# A nanobody against the C-terminal helix of riboflavin synthase

The nanobody covered one face of the C-terminal helix of riboflavin synthase from Halobacteria, along with the tail beyond it and a neighboring loop. This surface mixed aliphatic and aromatic side chains with long, positively charged ones.

Target sequence: MFTGIVEATGEVVSIEDADEGRRIEVAAPFSADLEGGQSVAISGACLTVEAFDAERFELFLSEETLERTYLDSIAVGDAVNLERALPADGRFDGHFVQGHVDGVGEVTHVEQVGDDWYFGFSLPDSLARYVVEKGSIAVDGISLTVADLRADEFTVAVIPATYDRTTLSEKSIGDPVHLEVDVVAKYVERLTEGYR

Starting nanobody: EVQLQASGGGLVQAGGSLRLSCAASGSDFNSYVMAWYRQSPGKERELVAKSFLILTHYADSVKGRFTISNDAAKNTVDLQMNSLKPEDTAVYYCNADNLNVPVDSGGEGEVWGQGTQVTVSS

Computed backbone of the complex, before any changes:
Amino acid sequence: MFTGIVEATGEVVSIEDADEGRRIEVAAPFSADLEGGQSVAISGACLTVEAFDAERFELFLSEETLERTYLDSIAVGDAVNLERALPADGRFDGHFVQGHVDGVGEVTHVEQVGDDWYFGFSLPDSLARYVVEKGSIAVDGISLTVADLRADEFTVAVIPATYDRTTLSEKSIGDPVHLEVDVVAKYVERLTEGYR
Amino acid sequence: EVQLQASGGGLVQAGGSLRLSCAASGSDFNSYVMAWYRQSPGKERELVAKSFLILTHYADSVKGRFTISNDAAKNTVDLQMNSLKPEDTAVYYCNADNLNVPVDSGGEGEVWGQGTQVTVSS
Repeated sequence: MFTGIVEATGEVVSIEDADEGRRIEVAAPFSADLEGGQSVAISGACLTVEAFDAERFELFLSEETLERTYLDSIAVGDAVNLERALPADGRFDGHFVQGHVDGVGEVTHVEQVGDDWYFGFSLPDSLARYVVEKGSIAVDGISLTVADLRADEFTVAVIPATYDRTTLSEKSIGDPVHLEVDVVAKYVERLTEGYR
Repeated sequence: EVQLQASGGGLVQAGGSLRLSCAASGSDFNSYVMAWYRQSPGKERELVAKSFLILTHYADSVKGRFTISNDAAKNTVDLQMNSLKPEDTAVYYCNADNLNVPVDSGGEGEVWGQGTQVTVSS
């Protein structure tokens, strides 16, 4: 379980294809503090640490993960957002984030107004029913609040701390982002389906 | 994929109580809506209660008498059934519904436990 409060960015330092997926290594500032079998969100995708040392850790990307995310297109040198799974006594800021990527959107707008940044993202049709103005959404594992909402796009306001701490500072129009909708909206949908 | 084992059924007098337990194994428990359903002979299976995180929902016929609770640390979902009536007699089924599978996929995200018989005598 995650909160969408990104701890740090990491760098992809190794990619190795395998018969049933892909292994990557990520350099991270907290790598020495990891535990084998620990869950880490990589730009919002929950993955399991298989091995680590003081500087980097190794993850396996299943074929399903590669198909549902943009991680099949990452390259060595790419930055990723990092969040370790919430410990039992951890603080709960942000919102509940599973680390399940629901879809891939694209950056449609980037603008700085004063100190704050405004981003627009495309919104896949399959996700639109789960997104509301002032609701929560995770973008590349970042918990954000929807400012404006249209049928095919939403915007967020991003404070400097979040912009500087995350991969948002490296995104340009057309770049992909992972989207995870608020899981509470999926639960409400289950309550209202007549055949559930 | 999650596997479910239900237990705790039995025979009880009207006005009595039973506690059903469903143990889940396998996948991340926090991704599933856990539920109890029941089916009486000759009737369709009906929802009794649902649970997700701190959120709960009850059928009108059991509200105030039954309490669903989950324990993510133990991977269990329990149904406390109080003030039981003869009409509560049914086979009770535990269900897990994966929130990451679309609702219109023909039940692909659902897993069912084996039923446990609850009989309430008058």

All structures and effects on binding described here were predicted by computation, and none was measured in an experiment. Residues are numbered sequentially along each chain, without an antibody numbering scheme. Each mutant was made from, and compared with, the best design so far, called the incumbent.

## CDR3 along the helix and tail

The first mutant had isoleucine in place of Leu99, a CDR3 residue that lay against the target's Val183, Lys186 and Arg190. The change was predicted to improve binding and was kept. Ile99 retained those partners, reached the target's Tyr187 and added a backbone hydrogen bond to Arg190. Branching closer to the backbone probably fitted this stretch of helix better.

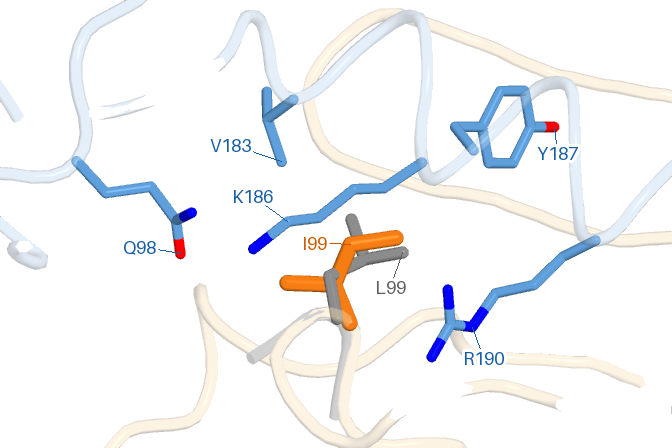
Isoleucine (orange) in place of Leu99 (gray), with target residues including Val183, Lys186, Tyr187 and Arg190 in blue. Dashes in these pictures mark polar contacts in a single prediction; a bond that most other predictions lack is treated as absent in the text.

Next came leucine in place of Glu110, which had paired with the target's Arg196 at the start but had no stable partner in the incumbent. This mutant ranked higher and became the incumbent. Leu110 rested against Arg196, which also formed a salt bridge with the binder's Asp97. Removing a competing carboxylate may have let the arginine settle between a nonpolar surface and a single acid.

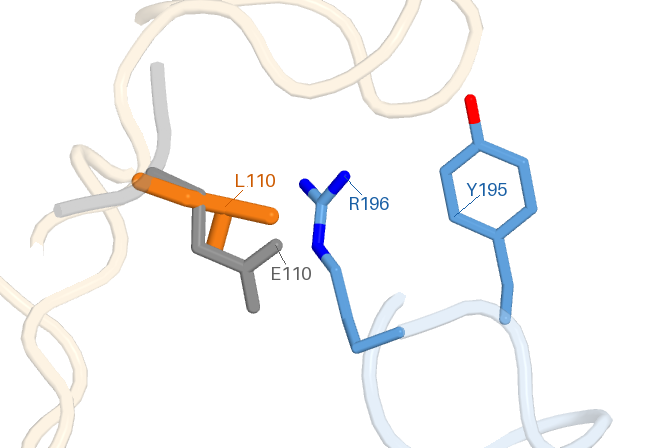
Leucine in place of Glu110, beside the target's Tyr195 and Arg196.

## CDR2 on the nonpolar face of the helix

Isoleucine was tried in place of Leu55, which touched the target's Val184 and Tyr187. The calculation strongly disfavored it. Ile55 kept only Tyr187, and the binder's Lys50 lost its hydrogen bond to the target backbone at Arg190. The two side chains are isomers, so shape was the likely cause.

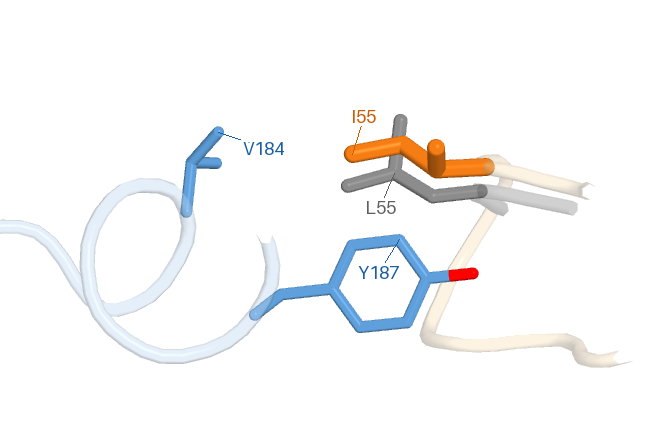
Isoleucine in place of Leu55, with the target's Val184 and Tyr187.

Leucine in place of Phe52 removed a ring that sat against the target's Val183 and Tyr187. The change was predicted to be harmful. Leu52 reached the same residues, but the binder's Ile99 shifted toward the target's Gln98, losing Tyr187 and its backbone bond to Arg190. The ring may have helped hold the neighboring CDR3 contacts in position.

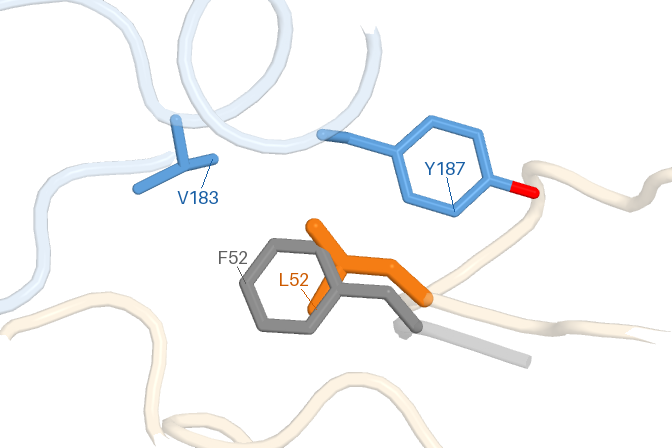
Leucine in place of Phe52, with the target's Val183 and Tyr187.

## Around the target's Tyr187 and Arg190

One mutant combined valine in place of Thr56, which grazed the target's Tyr187, with histidine in place of Val103, which touched Glu189 and Arg190 and made a backbone hydrogen bond to Arg196. It ranked lower. Val56 remained peripheral, while His103 kept Arg190 but traded the other contacts for a hydrogen bond to the target's Glu193. That may have been a poor exchange, although neither change was tested alone.

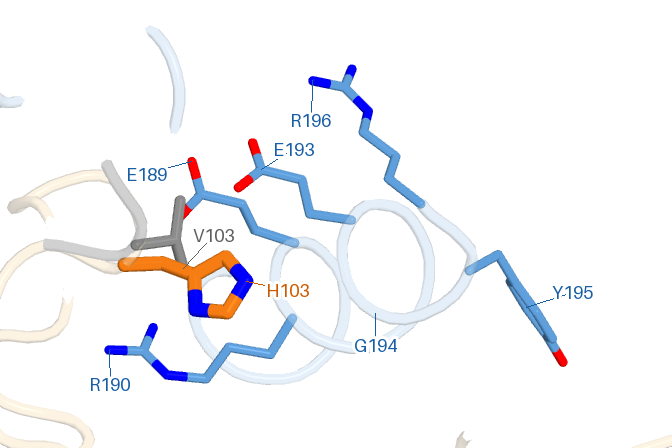
Histidine in place of Val103, near the target's Glu189, Arg190, Glu193 and Arg196.

Tryptophan in place of His57 was paired with asparagine in place of Asp97. The histidine had touched the target's Leu191, and the aspartate had formed salt bridges with Arg190 and Arg196. Together the changes were predicted to impair binding severely, and the mutant could not be placed reliably on the target. Lost charge, added bulk or both could have been responsible.

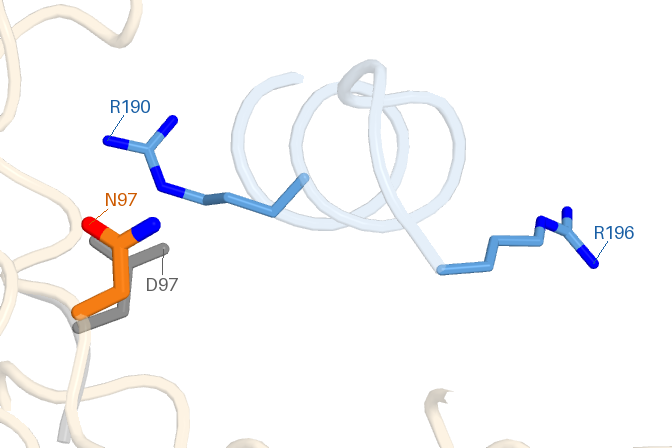
Asparagine in place of Asp97, with the target's Arg190 and Arg196.

The next mutant carried valine in place of Leu53, which leaned on the target's Phe96, and glutamate in place of Val101, whose backbone bonded to Arg190. The pair was disfavored by the calculation. Both contacts survived, and Glu101 even added a backbone hydrogen bond to the target's Arg196, so the contacts did not explain the result.

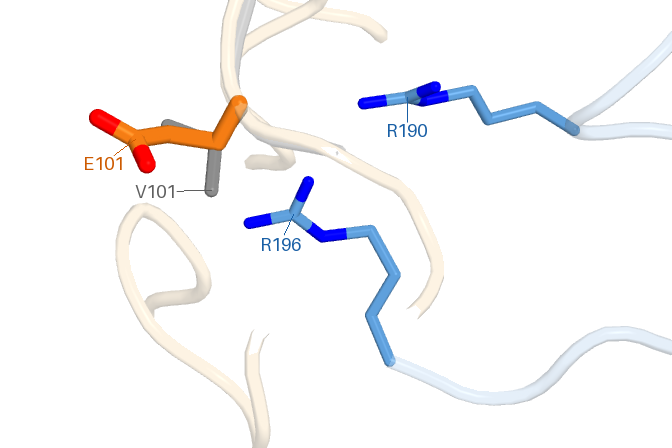
Glutamate in place of Val101, with the target's Arg190 and Arg196.

In CDR1, leucine was put in place of Val33, a neighbor of the target's Tyr187. This mutant ranked below the incumbent. Leu33 touched Arg190 as well as Tyr187, but the binder's Ile99 lost its own contact with that tyrosine. The longer side chain may have crowded a space that was already filled.

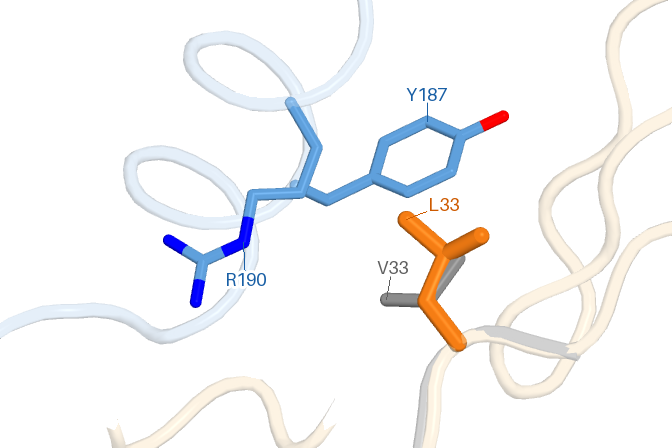
Leucine in place of Val33, with the target's Tyr187 and Arg190.

## Where the helix meets the neighboring loop

Tryptophan in place of Ile54 came with proline in place of Tyr58. Neither original residue had a persistent contact with the target. The pair was predicted to be helpful, and both changes passed into the incumbent. Trp54 spanned the target's Phe96 and Val184, Pro58 made no stable contact, and the binder's Asn100 lost its hydrogen bond to Lys186. A broad ring bridging loop and helix was a plausible source of the gain, but proline might also have contributed by stiffening CDR2.

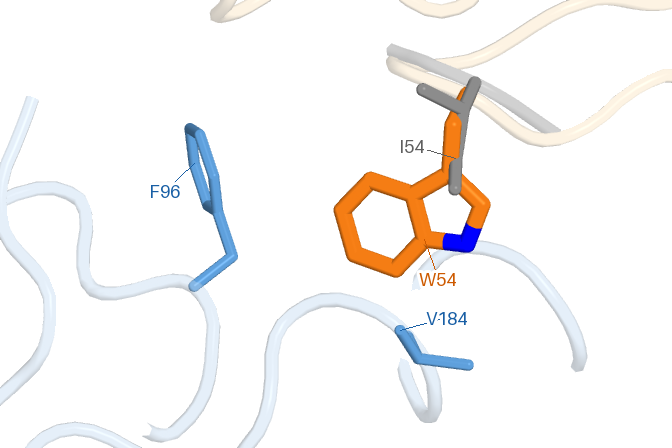
Tryptophan in place of Ile54, with the target's Phe96 and Val184.

Phenylalanine in place of Thr56, at the edge of the target's Tyr187, was combined with glutamine in place of Ile99, which nestled among Val183, Lys186, Tyr187 and Arg190. The mutant ranked far lower and yielded no trustworthy model of the complex. A polar amide may have suited this largely nonpolar site poorly, though the new ring could also have interfered.

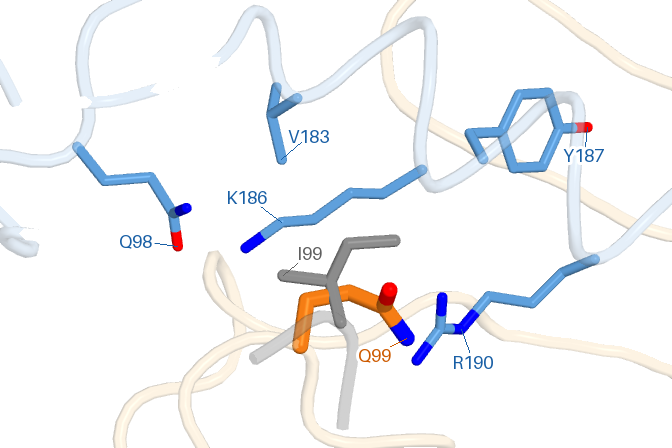
Glutamine in place of Ile99, overlaid on the incumbent's pose, with the target's Val183, Lys186, Tyr187 and Arg190.

Leucine in place of Phe52 returned, now with glutamate in place of Leu110. The ring had touched the target's Val183 and Tyr187, and Leu110 had touched Arg196. The combination was predicted to impair binding. Leu52 kept both partners, but Glu110 had no lasting contact and Ile99 again lost Tyr187, although the binder's Asn100 regained its bond to Lys186. This agreed with the earlier single changes at both positions.

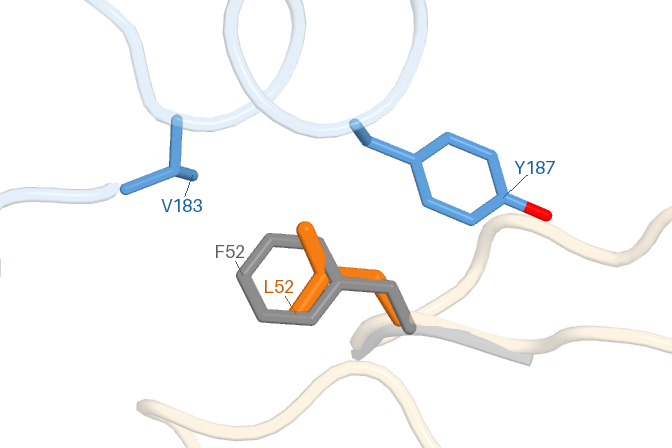
Leucine in place of Phe52, beside the target's Val183 and Tyr187.

Glutamate in place of Ile99, against the helix, was joined by histidine in place of Asn100, which hydrogen-bonded to the target's Gln98 and touched the target's own His100. The calculation disfavored this mutant heavily and left its position uncertain. Burying a carboxylate was probably costly even with basic residues nearby, but that effect could not be separated from the loss of the asparagine.

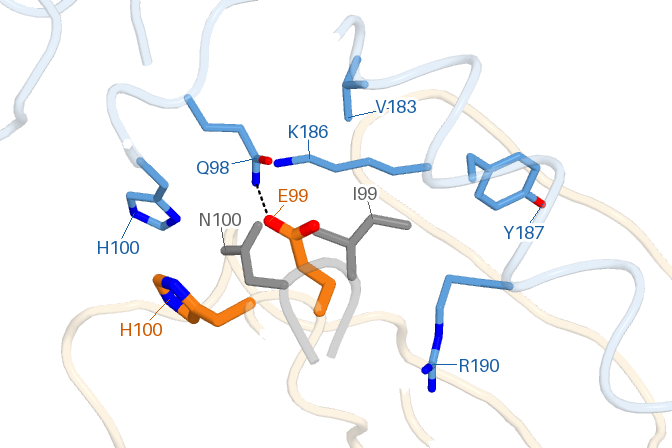
Glutamate in place of Ile99 and histidine in place of Asn100, near the target's Gln98, His100, Lys186 and Arg190.

Another mutant had serine in place of Asp28, which lacked a stable partner, and glycine in place of Phe52, over the target's Val183 and Tyr187. These changes were predicted to be very harmful. Ser28 stayed unengaged, Gly52 only skimmed Tyr187 and Leu191, and the binder's Leu55 and His57 came off the helix. New contacts from the binder's Ser31, Val33 and Lys50 suggested that the nanobody had shifted, perhaps around the cavity left by the ring.

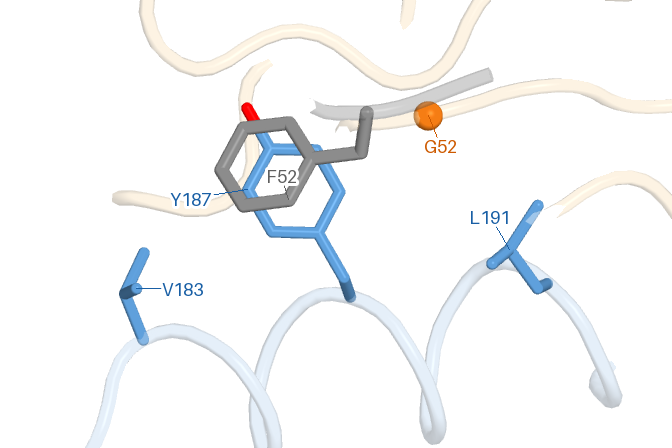
Glycine in place of Phe52, with the target's Val183, Tyr187 and Leu191.

Alanine in place of Ile99 shortened the side chain lying among the target's Val183, Lys186, Tyr187 and Arg190. On its own, this change ranked far lower, and no dependable binding arrangement emerged. A methyl group was presumably too small to fill the site.

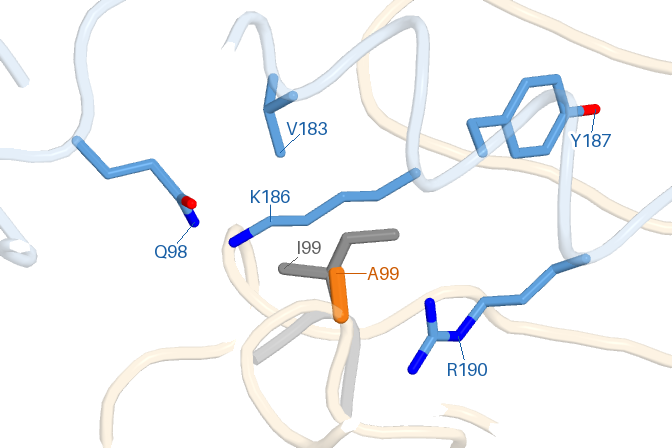
Alanine in place of Ile99, with the target's Val183, Lys186, Tyr187 and Arg190.

Alanine in place of Ser31, which brushed the target's Gln98, accompanied leucine in place of Ile99 at the same helix site. The calculation disfavored the pair. Ala31 remained marginal, while Leu99 lost Val183, Tyr187 and the backbone bond to Arg190, and the binder's Trp54 lost Val184. The result was consistent with the preference for isoleucine seen in the first mutant.

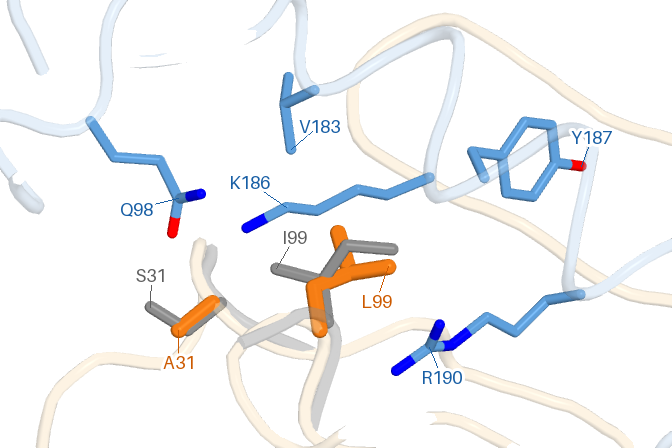
Leucine in place of Ile99 and alanine in place of Ser31, near the target's Gln98, Val183, Tyr187 and Arg190.

Glutamine in place of Ser31 lengthened the side chain at the fringe of the target's Gln98. The change was predicted to be harmless but ranked about level, so the incumbent stayed. Gln31 still scarcely reached Gln98, although the binder's Asn100 recovered its hydrogen bond to Lys186. This position seemed too peripheral to matter much.

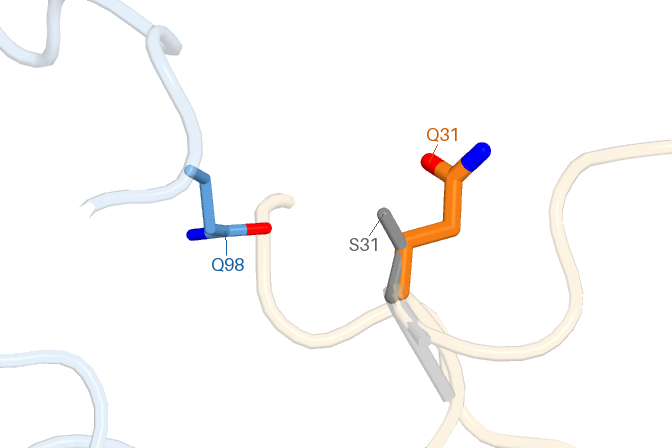
Glutamine in place of Ser31, beside the target's Gln98.

## The whole interface

The best design carried Trp54, Pro58, Ile99 and Leu110, and it ranked far higher than the starting nanobody. Its interface was predicted with moderate confidence and also included the framework residues Tyr37 and Arg45 against the target's Tyr195.

Final nanobody: EVQLQASGGGLVQAGGSLRLSCAASGSDFNSYVMAWYRQSPGKERELVAKSFLWLTHPADSVKGRFTISNDAAKNTVDLQMNSLKPEDTAVYYCNADNINVPVDSGGEGLVWGQGTQVTVSS

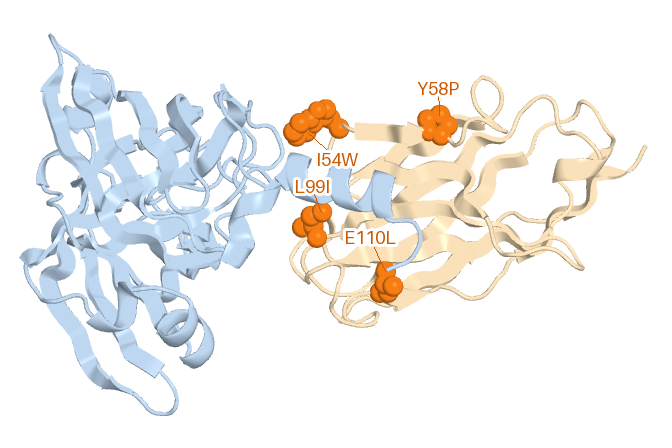
The final complex, with the target in pale blue, the binder in pale orange and the changed side chains as orange spheres.

The predictions favored a close nonpolar fit around the target's Tyr187, built from the binder's Ile99, an aromatic ring at 52, leucine at 55 and a compact valine at 33. Shape appeared to count as much as hydrophobicity, since isoleucine outranked leucine at 99 and the reverse held at 55. Tryptophan at 54, reaching the target's Phe96 and Val184, was favored together with proline at 58.

Toward the target's Arg190 and Arg196, the favored designs offered CDR3 backbone hydrogen bonds, an acid at 97 and leucine rather than another acid at 110. The predictions argued against shrinking the binder's residues 52 or 99 and against enlarging 33. Polar side chains at 99 and loss of the charge at 97 also looked worth avoiding, though that evidence came only from paired changes.